The target was a gene transfer agent protein from Hyphomicrobiales.

Target sequence: MSHPSAELQTTILGALTADAALTKLLGGPKIFDRVPERASFPYLTLGRTAVIDWSTGTEDGAEHILTLHVWAKGGSKQETYEIMDKIAGRLNDASLPLETHRLVNLRLQFAEARQEPDSPAYHGILRFRAVTEPLAS

Starting nanobody, numbered sequentially rather than by an antibody scheme: QVQLQESGGGLVQPGGSLRLSCAASGFSSGRFSMRWYRQAPGEEREFVAFISSFIGITNYADSVKGRFTISRDNGKNTLYLQMNSLKPEDTAVYFCVAPDSLGGNSWGQGTQVTVSS

A model of the two together, with the target as the first chain:
């Protein structure tokens, strides 16, 4: 039985990698859950997913808080914002396939970007809230 | 294909104001980030302002911060640039820019802004 956050990570990675507009902005399919040693700016990483199990009297479900990170050269504020908005447009309210669960909703919750102190990176943060339910059967 | 049509350029005195408009059509989905760029004669195109569709962010070049305001009316698919306290250095052709469905950008034809006494 796949963990619902693992299914989410896989389907999100696939959807983003397949998006031609996003990959053009990144200069390639530079969307990673683990950054290669030779990755060049800009690139996107999938952060950890916090999972909150919640059940109603009639339904099982889980709430996921998942974070995506955009990494660009220091001072690349505008480039970072454009990449972030493209990601948000692809994922907000998206219908994404899961294996043993269904995605009930996926909503952008928060977006922020800033120059990292003591780093060559300009860093964009996107946080999404997702709700999943197990498939019946 | 996204199509963009700018208007509102013209001649204005230093310290004056103009409001540029960009009508957008041909979107396959209803929401995209949009930008204004400008190009003075003999110079490269320069970023001016950005408005996001999803992340709630606007951004401005330092040279226009506090004087220019980007906004849009999603109901009319229209992008605006309010330009106040205009300076001779703002003289340029102004372009609106939106993403296209092929992973690139669509550009408008441009509208001329001339700031001179």
């Amino acid at each position: 039985m796949s963990h619902p956050s693992a299914e989410l990570q896989t389907t999100i990675l696939g959807a983003l990698t397949a998006d031609a507009a996003l990959t053009k902005l990144l200069g390639g399919p530079k969307i990673f859950d683990r950054v290669p040693e030779r990755a060049s700016f800009p690139y996107l990483t999938l952060g950890r997913t916090a999972v909150i199990d919640w059940s109603t009297g009639t339904e099982d479900g889980a709430e996921h808080i998942l974070t995506l990170h955009v990494w660009a050269k220091g001072g690349s504020k505008q480039e970072t914002y454009e990449i972030m908005d493209k990601i948000a447009g692809r994922l907000n309210d998206a219908s994404l396939p899961l294996e043993t669960h269904r995605l009930v909703n996926l909503r952008l919750q928060f977006a922020e970007a800033r120059q990292e102190p003591d780093s060559p990176a300009y860093h964009g943060i996107l946080r999404f809230r997702a709700v999943t339910e197990p498939l019946a059967s | 294909q996204v199509q963009l049509q700018e208007s509102g350029g013209g001649l204005v005195q230093p310290g004056g104001s103009l409001r540029l408009s960009c009508a957008a059509s041909g979107f396959s989905s209803g929401r995209f980030s949009m930008r204004w760029y400008r190009q003075a004669p003999g110079e490269e195109r320069e970023f001016v302002a950005f408005i996001s569709s999803f992340i709630g962010i606007t951004n401005y070049a330092d040279s226009v911060k506090g004087r220019f305001t980007i906004s849009r009316d999603n109901g009319k698919n229209t992008l605006y640039l309010q330009m106040n306290s205009l300076k001779p250095e703002d003289t340029a052709v102004y372009f609106c820019v939106a993403p296209d469905s092929l992973g690139g950008n669509s550009w408008g034809q441009g509208t001329q802004v001339t700031v001179s006494s």

All structures and binding outcomes here were predicted by computation, and none was measured.

## Mutant 1: I55L

The binder carrying I55L was predicted to bind far worse than the parent sequence. In CDR2, Ile55 had packed against the target's Tyr81, Met84, Asp85 and Ala111, with a backbone hydrogen bond to Asp85. The mutant could not be placed reliably on the target. Leucine is similarly hydrophobic but branches differently, so shape may have mattered in this background.

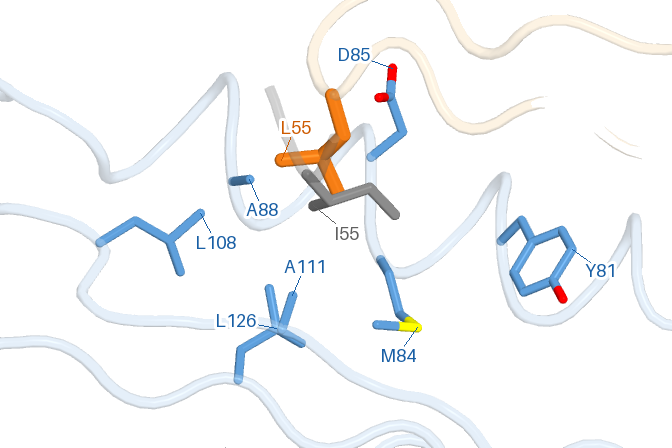
I55L near the target's Tyr81, Met84, Asp85 and Ala111, with the old side chain gray, the new one orange and target residues blue. Dashes in these pictures mark polar contacts in a single prediction; some don't hold up in repeat predictions, and the text doesn't count them.

## Mutant 2: I55D, I57Y, G104S

The predicted verdict on I55D, I57Y and G104S was essentially unchanged binding, and the parent sequence stayed. The binder shifted, with Asp55 hydrogen bonding to the target's Tyr81, and Tyr57 reaching beyond that ring to Lys77 and Gln78. Position 104 in CDR3 remained peripheral. Binder residues 53 and 54 lost their backbone bonds to the target's Asp85, while Ser33 gained a bond to it, so gains and losses may have cancelled.

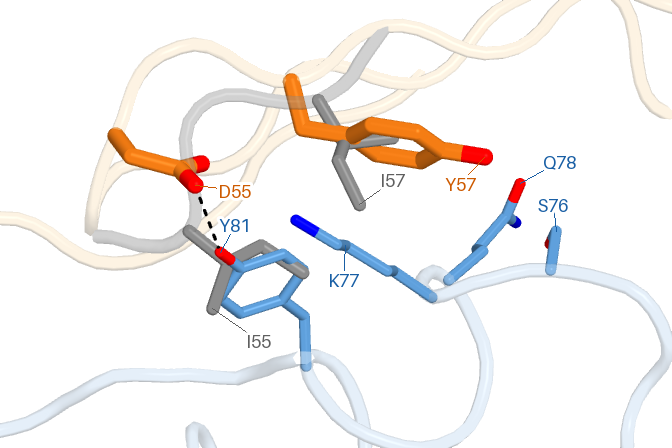
I55D and I57Y near the target's Lys77, Gln78 and Tyr81, with the old binder laid onto the new pose.

## Mutant 3: I55V

I55V rendered the binder far less sticky in the prediction, leaving no dependable pose. Valine keeps isoleucine's branching but is one carbon shorter, and perhaps could not span the target surface from Tyr81 to Ala111.

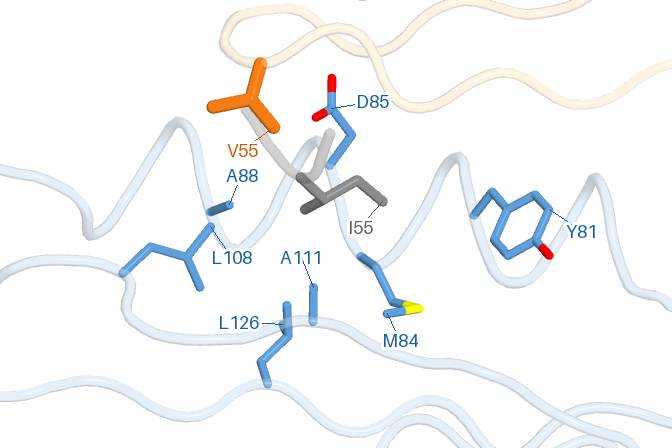
I55V laid onto the earlier pose, near the target's Tyr81, Met84 and Ala111.

## Mutant 4: F32Y

F32Y raised predicted binding, and this mutant became the parent sequence. Neither phenylalanine nor tyrosine at this CDR1 position touched the target consistently, so the contacts did not explain the gain.

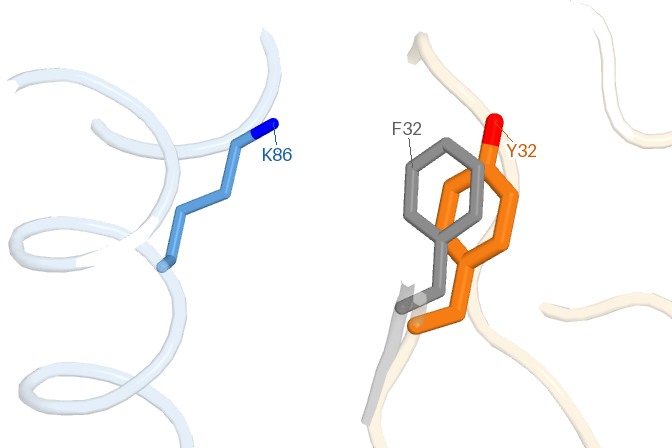
F32Y shown with the target's Lys86.

## Mutant 5: F50H, S52Y

After F50H and S52Y, the modelled binder held on much more loosely than the parent sequence. Phe50 in CDR2 had lain against the target's Gln78, Tyr81 and Glu82, whereas the smaller, more polar histidine only grazed Glu82. Tyr52 covered more of the target than serine had, but the binder lost Arg35's salt bridge to Glu82 and Phe47's contact with Gln78. Either substitution could have unsettled that end of the interface.

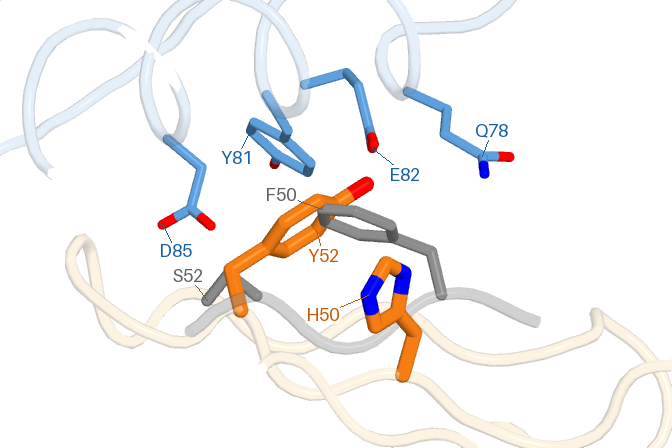
F50H and S52Y near the target's Gln78, Tyr81, Glu82 and Asp85.

## Mutant 6: S28T, S52T, I55L

With S28T, S52T and I55L, predicted affinity rose, and all three entered the parent sequence. Ser52 had simply rested on the target's Asp85, while Thr52 also hydrogen bonded to it and packed on Tyr81. Leu55 traded the target's Tyr81 for Ala88, keeping its other contacts, and position 28 still made no steady contact. The binder also gained hydrogen bonds from Arg31 to Lys86 and from Arg35 to Gln78.

I55L alone had fared very poorly in the starting design, so its effect apparently depended on context. Thr52 may have compensated at Tyr81, although no substitution was isolated here.

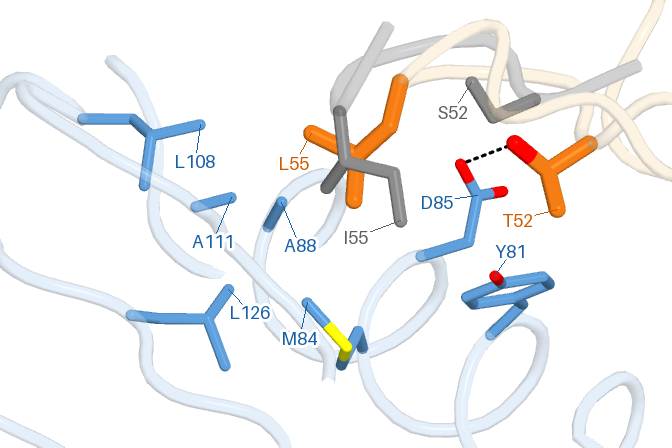
S52T and I55L near the target's Tyr81, Met84, Asp85, Ala88 and Ala111.

## Mutant 7: F54G, L55F

The mutant carrying F54G and L55F underperformed the parent sequence in predicted binding. Glycine kept the backbone bond to the target's Asp85 but gave up Phe54's packing on Ala88, Gly89 and Asn92. As the pose shifted, Phe55 took over that patch and reached Leu108, leaving Met84 and Ala111 behind. One side chain now stood in for two, which, along with the loss of binder Arg35's salt bridge, probably accounted for the decline.

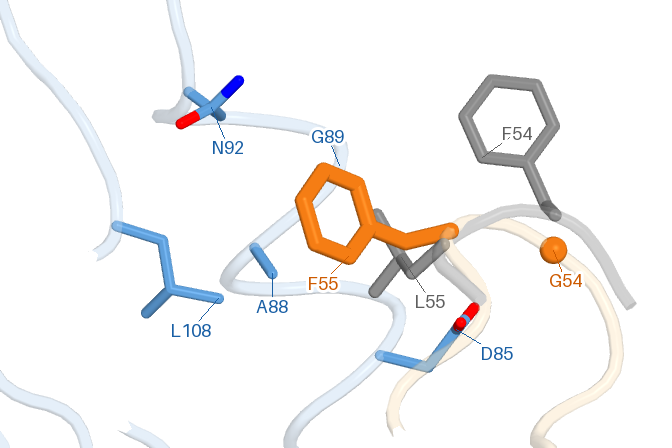
F54G and L55F near the target's Ala88, Gly89, Asn92 and Leu108, with the old binder laid onto the new pose.

## Mutant 8: T52Y, F54W

For T52Y and F54W, the computed verdict was sharply reduced binding, with no credible placement. Tyrosine replaced the compact threonine that had bonded to the target's Asp85, and tryptophan enlarged the ring over Ala88 and Gly89. Crowding against the helix was a plausible cause, though the two effects could not be separated.

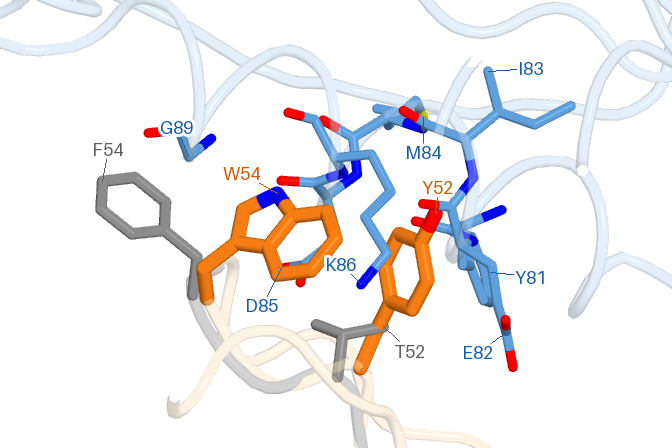
T52Y and F54W laid onto the earlier pose, near the target's Tyr81, Asp85 and Gly89.

## Mutant 9: T52N, L55I, N59D

T52N, L55I and N59D made the modelled binder much less sticky, and its position became uncertain. Isoleucine had been tolerated at 55 earlier, which cast more suspicion on the other two. Asn52 lacked threonine's methyl group beside the target's Tyr81, and Asp59 put a negative charge in place of the amide that had bonded to Gln78.

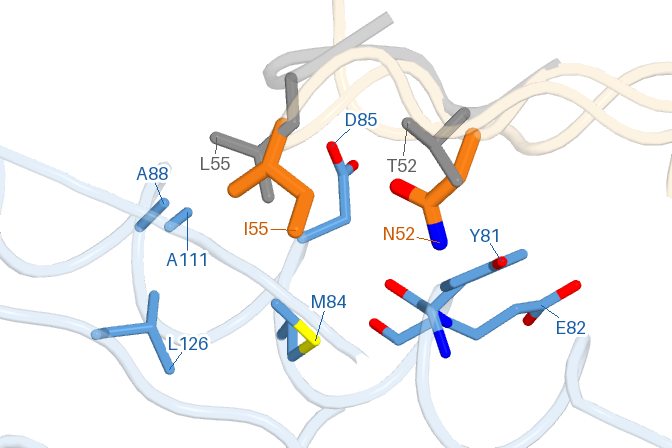
T52N and L55I laid onto the earlier pose, near the target's Tyr81, Met84 and Asp85.

## Mutant 10: F50Y, S53N, F54I

F50Y, S53N and F54I lowered predicted binding steeply. Tyr50 kept its packing and added a hydrogen bond to the target's Glu82, as did the binder's Ser33, but Arg35's salt bridge to that residue disappeared. The new hydroxyl may have competed with the arginine. Asn53 retained only the backbone bond of serine's two bonds to the target's Asp85, and Ile54 packed on Asp85, Ala88 and Gly89 without reaching Asn92.

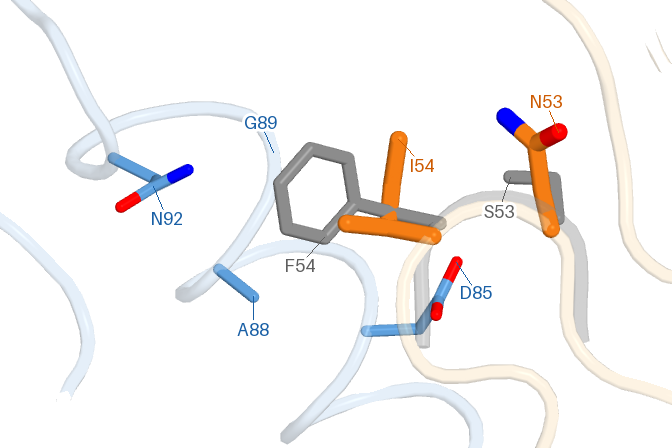
S53N and F54I near the target's Asp85, Ala88, Gly89 and Asn92.

## Mutant 11: F54I, I57L

After F54I and I57L, the binder was predicted to hold on more tightly, and this became the parent sequence. Ile54 again exchanged the target's Asn92 for packing on Asp85, while Leu57 kept Tyr81 and added Met84. Better hydrophobic coverage of the helix may have outweighed the loss of binder Ser53's side-chain bond to Asp85. The result also suggested that F54I was not the main problem in the previous mutant.

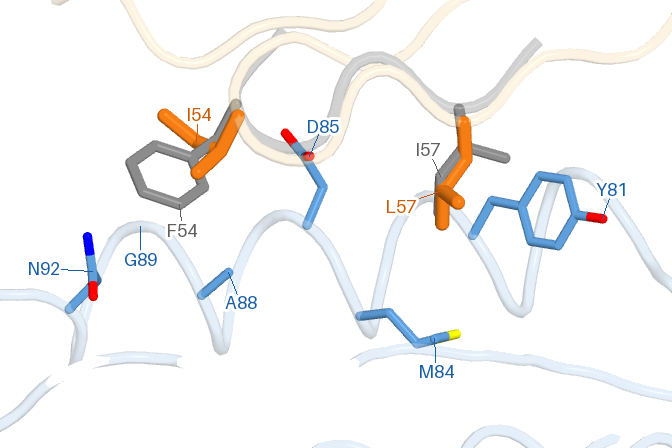
F54I and I57L near the target's Tyr81, Met84, Asp85, Ala88 and Gly89.

## Mutant 12: S33N, S53G, I54M

With S33N, S53G and I54M, computed affinity fell. Ser33 in CDR1 had hydrogen bonded to the target's Glu82, which asparagine only brushed. Gly53 and Met54 kept their backbone bonds to the target's Asp85, but methionine no longer packed against it. The binder's Arg31 also lost its bond to Lys86, so several small losses may have added up.

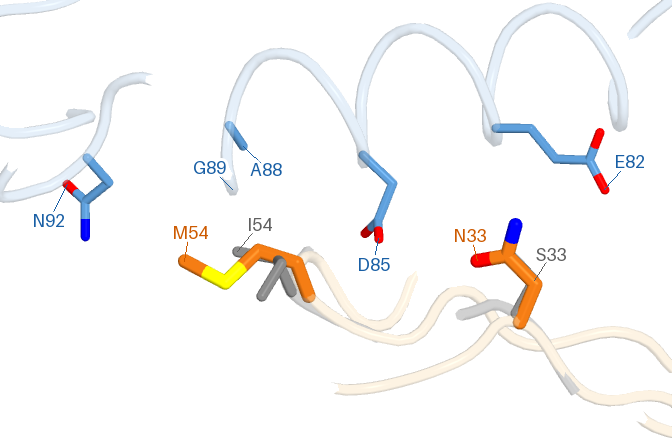
S33N and I54M near the target's Glu82, Asp85, Ala88 and Gly89.

## Mutant 13: L55S, T58S

The binder carrying L55S and T58S fell far short of the parent sequence in predicted binding and had no trustworthy pose. Thr58 had hardly touched the target's Tyr81, whereas Leu55 had covered Met84, Ala88 and Ala111. Losing that nonpolar packing, with nothing to compensate, seemed the likelier cause.

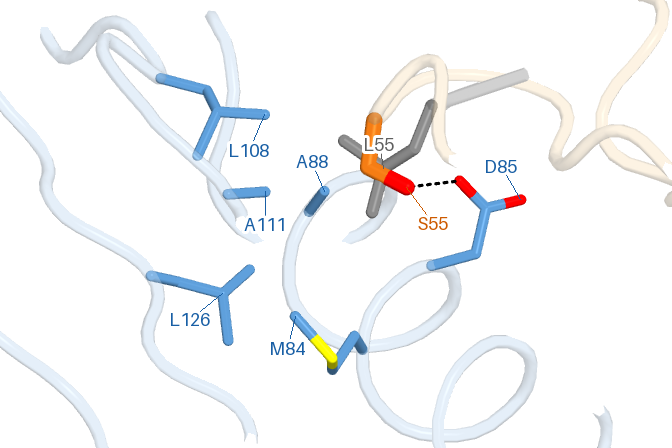
L55S near the target's Met84, Asp85, Ala88 and Ala111.

## Mutant 14: T52I

The prediction for T52I was greatly reduced binding, without a reliable pose. Isoleucine branches like threonine but is larger and lacks the hydroxyl that could bond to the target's Asp85. This single substitution suggested that the position needed small size, a hydroxyl or both.

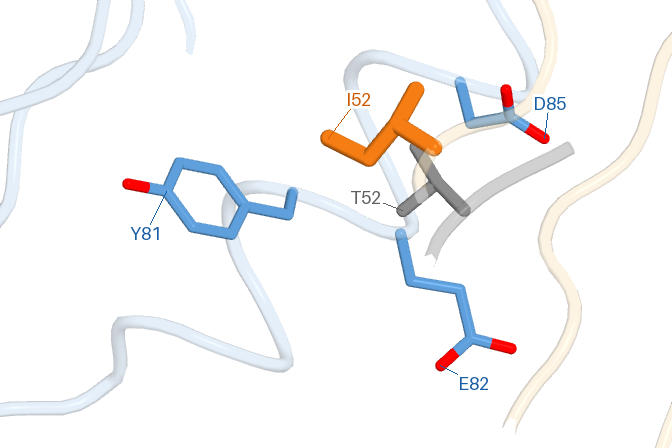
T52I near the target's Tyr81, Glu82 and Asp85.

## Mutant 15: R35Y

R35Y left the binder much less sticky in the model. Arg35 had formed a salt bridge with the target's Glu82 and a hydrogen bond with Gln78, while the neutral tyrosine scarcely met either. The binder's Asn59 also moved its packing from Gln78 to Lys77. This was the most direct evidence that the arginine's reach and charge mattered.

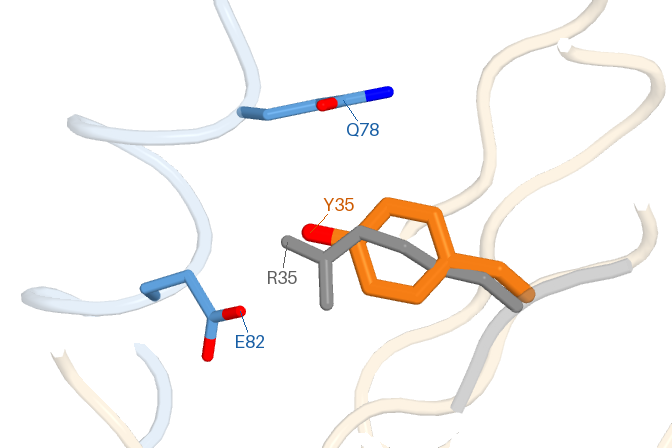
R35Y near the target's Gln78 and Glu82.

## Mutant 16: T52R, I54K

T52R and I54K drastically lowered predicted binding, and no convincing complex emerged. Positive charges might seem suited to the target's Glu82 and Asp85. However, Thr52 and Ile54 had sat directly against the helix, where long, charged side chains were probably hard to accommodate.

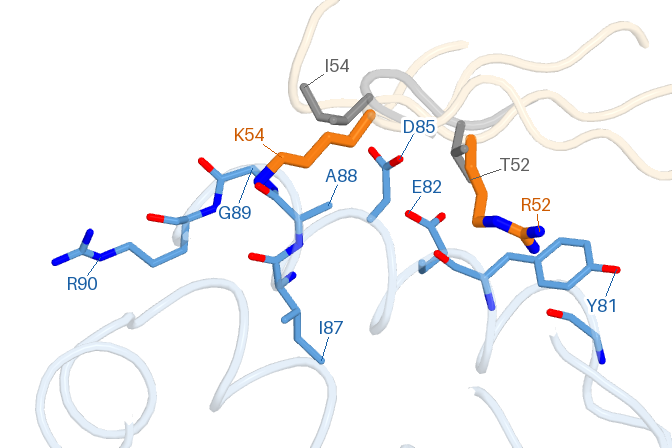
T52R and I54K laid onto the earlier pose, near the target's Tyr81, Glu82, Asp85 and Ala88.

## Mutant 17: R31V, S33A, L55Y

After R31V, S33A and L55Y, the predicted hold was far looser, and the pose was unresolved. Alanine removed the hydroxyl that had bonded to the target's Glu82, and tyrosine brought a bulky ring to leucine's site beside Met84 and Ala111. The binder's Arg31 had bonded to Lys86 through backbone, so valine's effect was harder to judge.

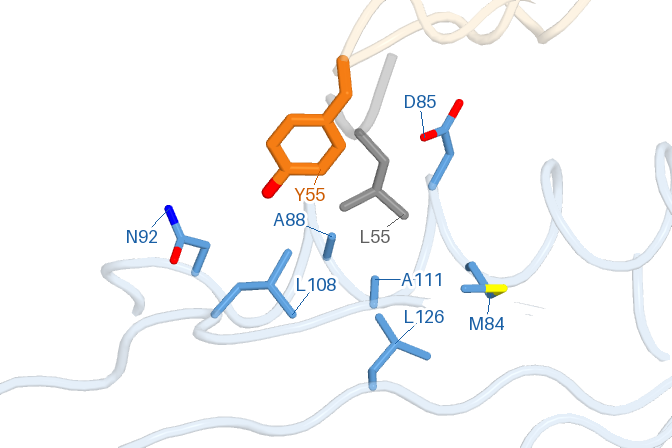
L55Y near the target's Met84, Asp85, Ala88 and Ala111.

## Mutant 18: T52K

With T52K, predicted affinity fell steeply, and the binder could not be positioned with confidence. Lysine alone failed to replace threonine's packing on the target's Tyr81 and bond to Asp85, suggesting that fit mattered more here than an opposite charge.

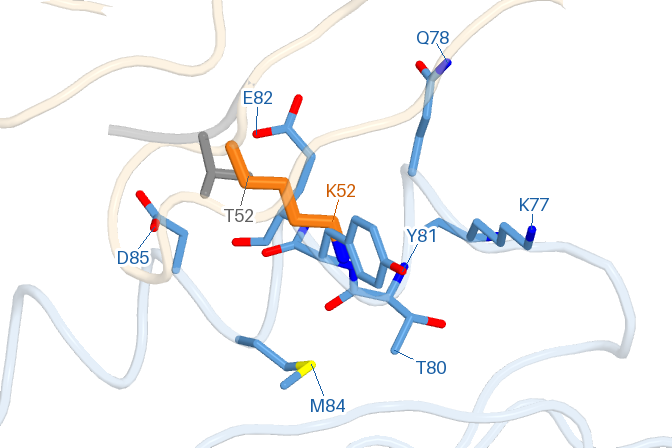
T52K laid onto the earlier pose, near the target's Tyr81, Glu82 and Asp85.

## What the predictions favored

The best design was mutant 11, which carried S28T, F32Y, S52T, F54I, I55L and I57L. It had a confidently modelled interface and was predicted to bind far better than the starting nanobody.

Final sequence: QVQLQESGGGLVQPGGSLRLSCAASGFTSGRYSMRWYRQAPGEEREFVAFITSILGLTNYADSVKGRFTISRDNGKNTLYLQMNSLKPEDTAVYFCVAPDSLGGNSWGQGTQVTVSS

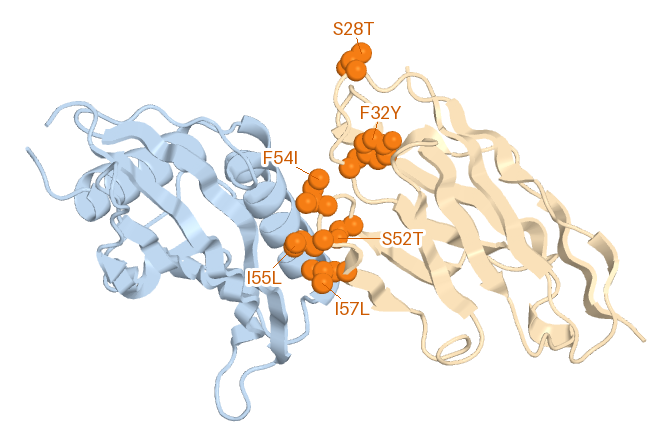
The final complex, with the target pale blue, the binder pale orange and side chains that differ from the start as orange spheres.

The predictions favored CDR2 lying along the target's helix from Gln78 to Gly89. The target's Asp85 anchored it, bonding to the binder's Thr52 and to the backbone of residues 53 to 55. Around that anchor, medium-sized hydrophobic side chains fared best as a set, with binder Ile54 on Ala88 and Gly89, Leu55 on Met84, Ala88 and Ala111, and Leu57 on Tyr81 and Met84.

Toward the target's Gln78 and Glu82, the favored binder residues were phenylalanine at 47 and 50 for packing, Ser33 and Asn59 for hydrogen bonds, and Arg35 for the salt bridge. Tyr32 also helped in the prediction, for reasons the contacts did not reveal.

The main things to avoid were anything larger than threonine at binder position 52 and any loss of Arg35's salt bridge, since predicted binding fell in every such mutant. Small or aromatic residues at 55 were also risky, although aspartate broke even with other substitutions and a shifted pose. Even leucine there depended on the surrounding sequence, so the predictions favored choosing the CDR2 side chains together.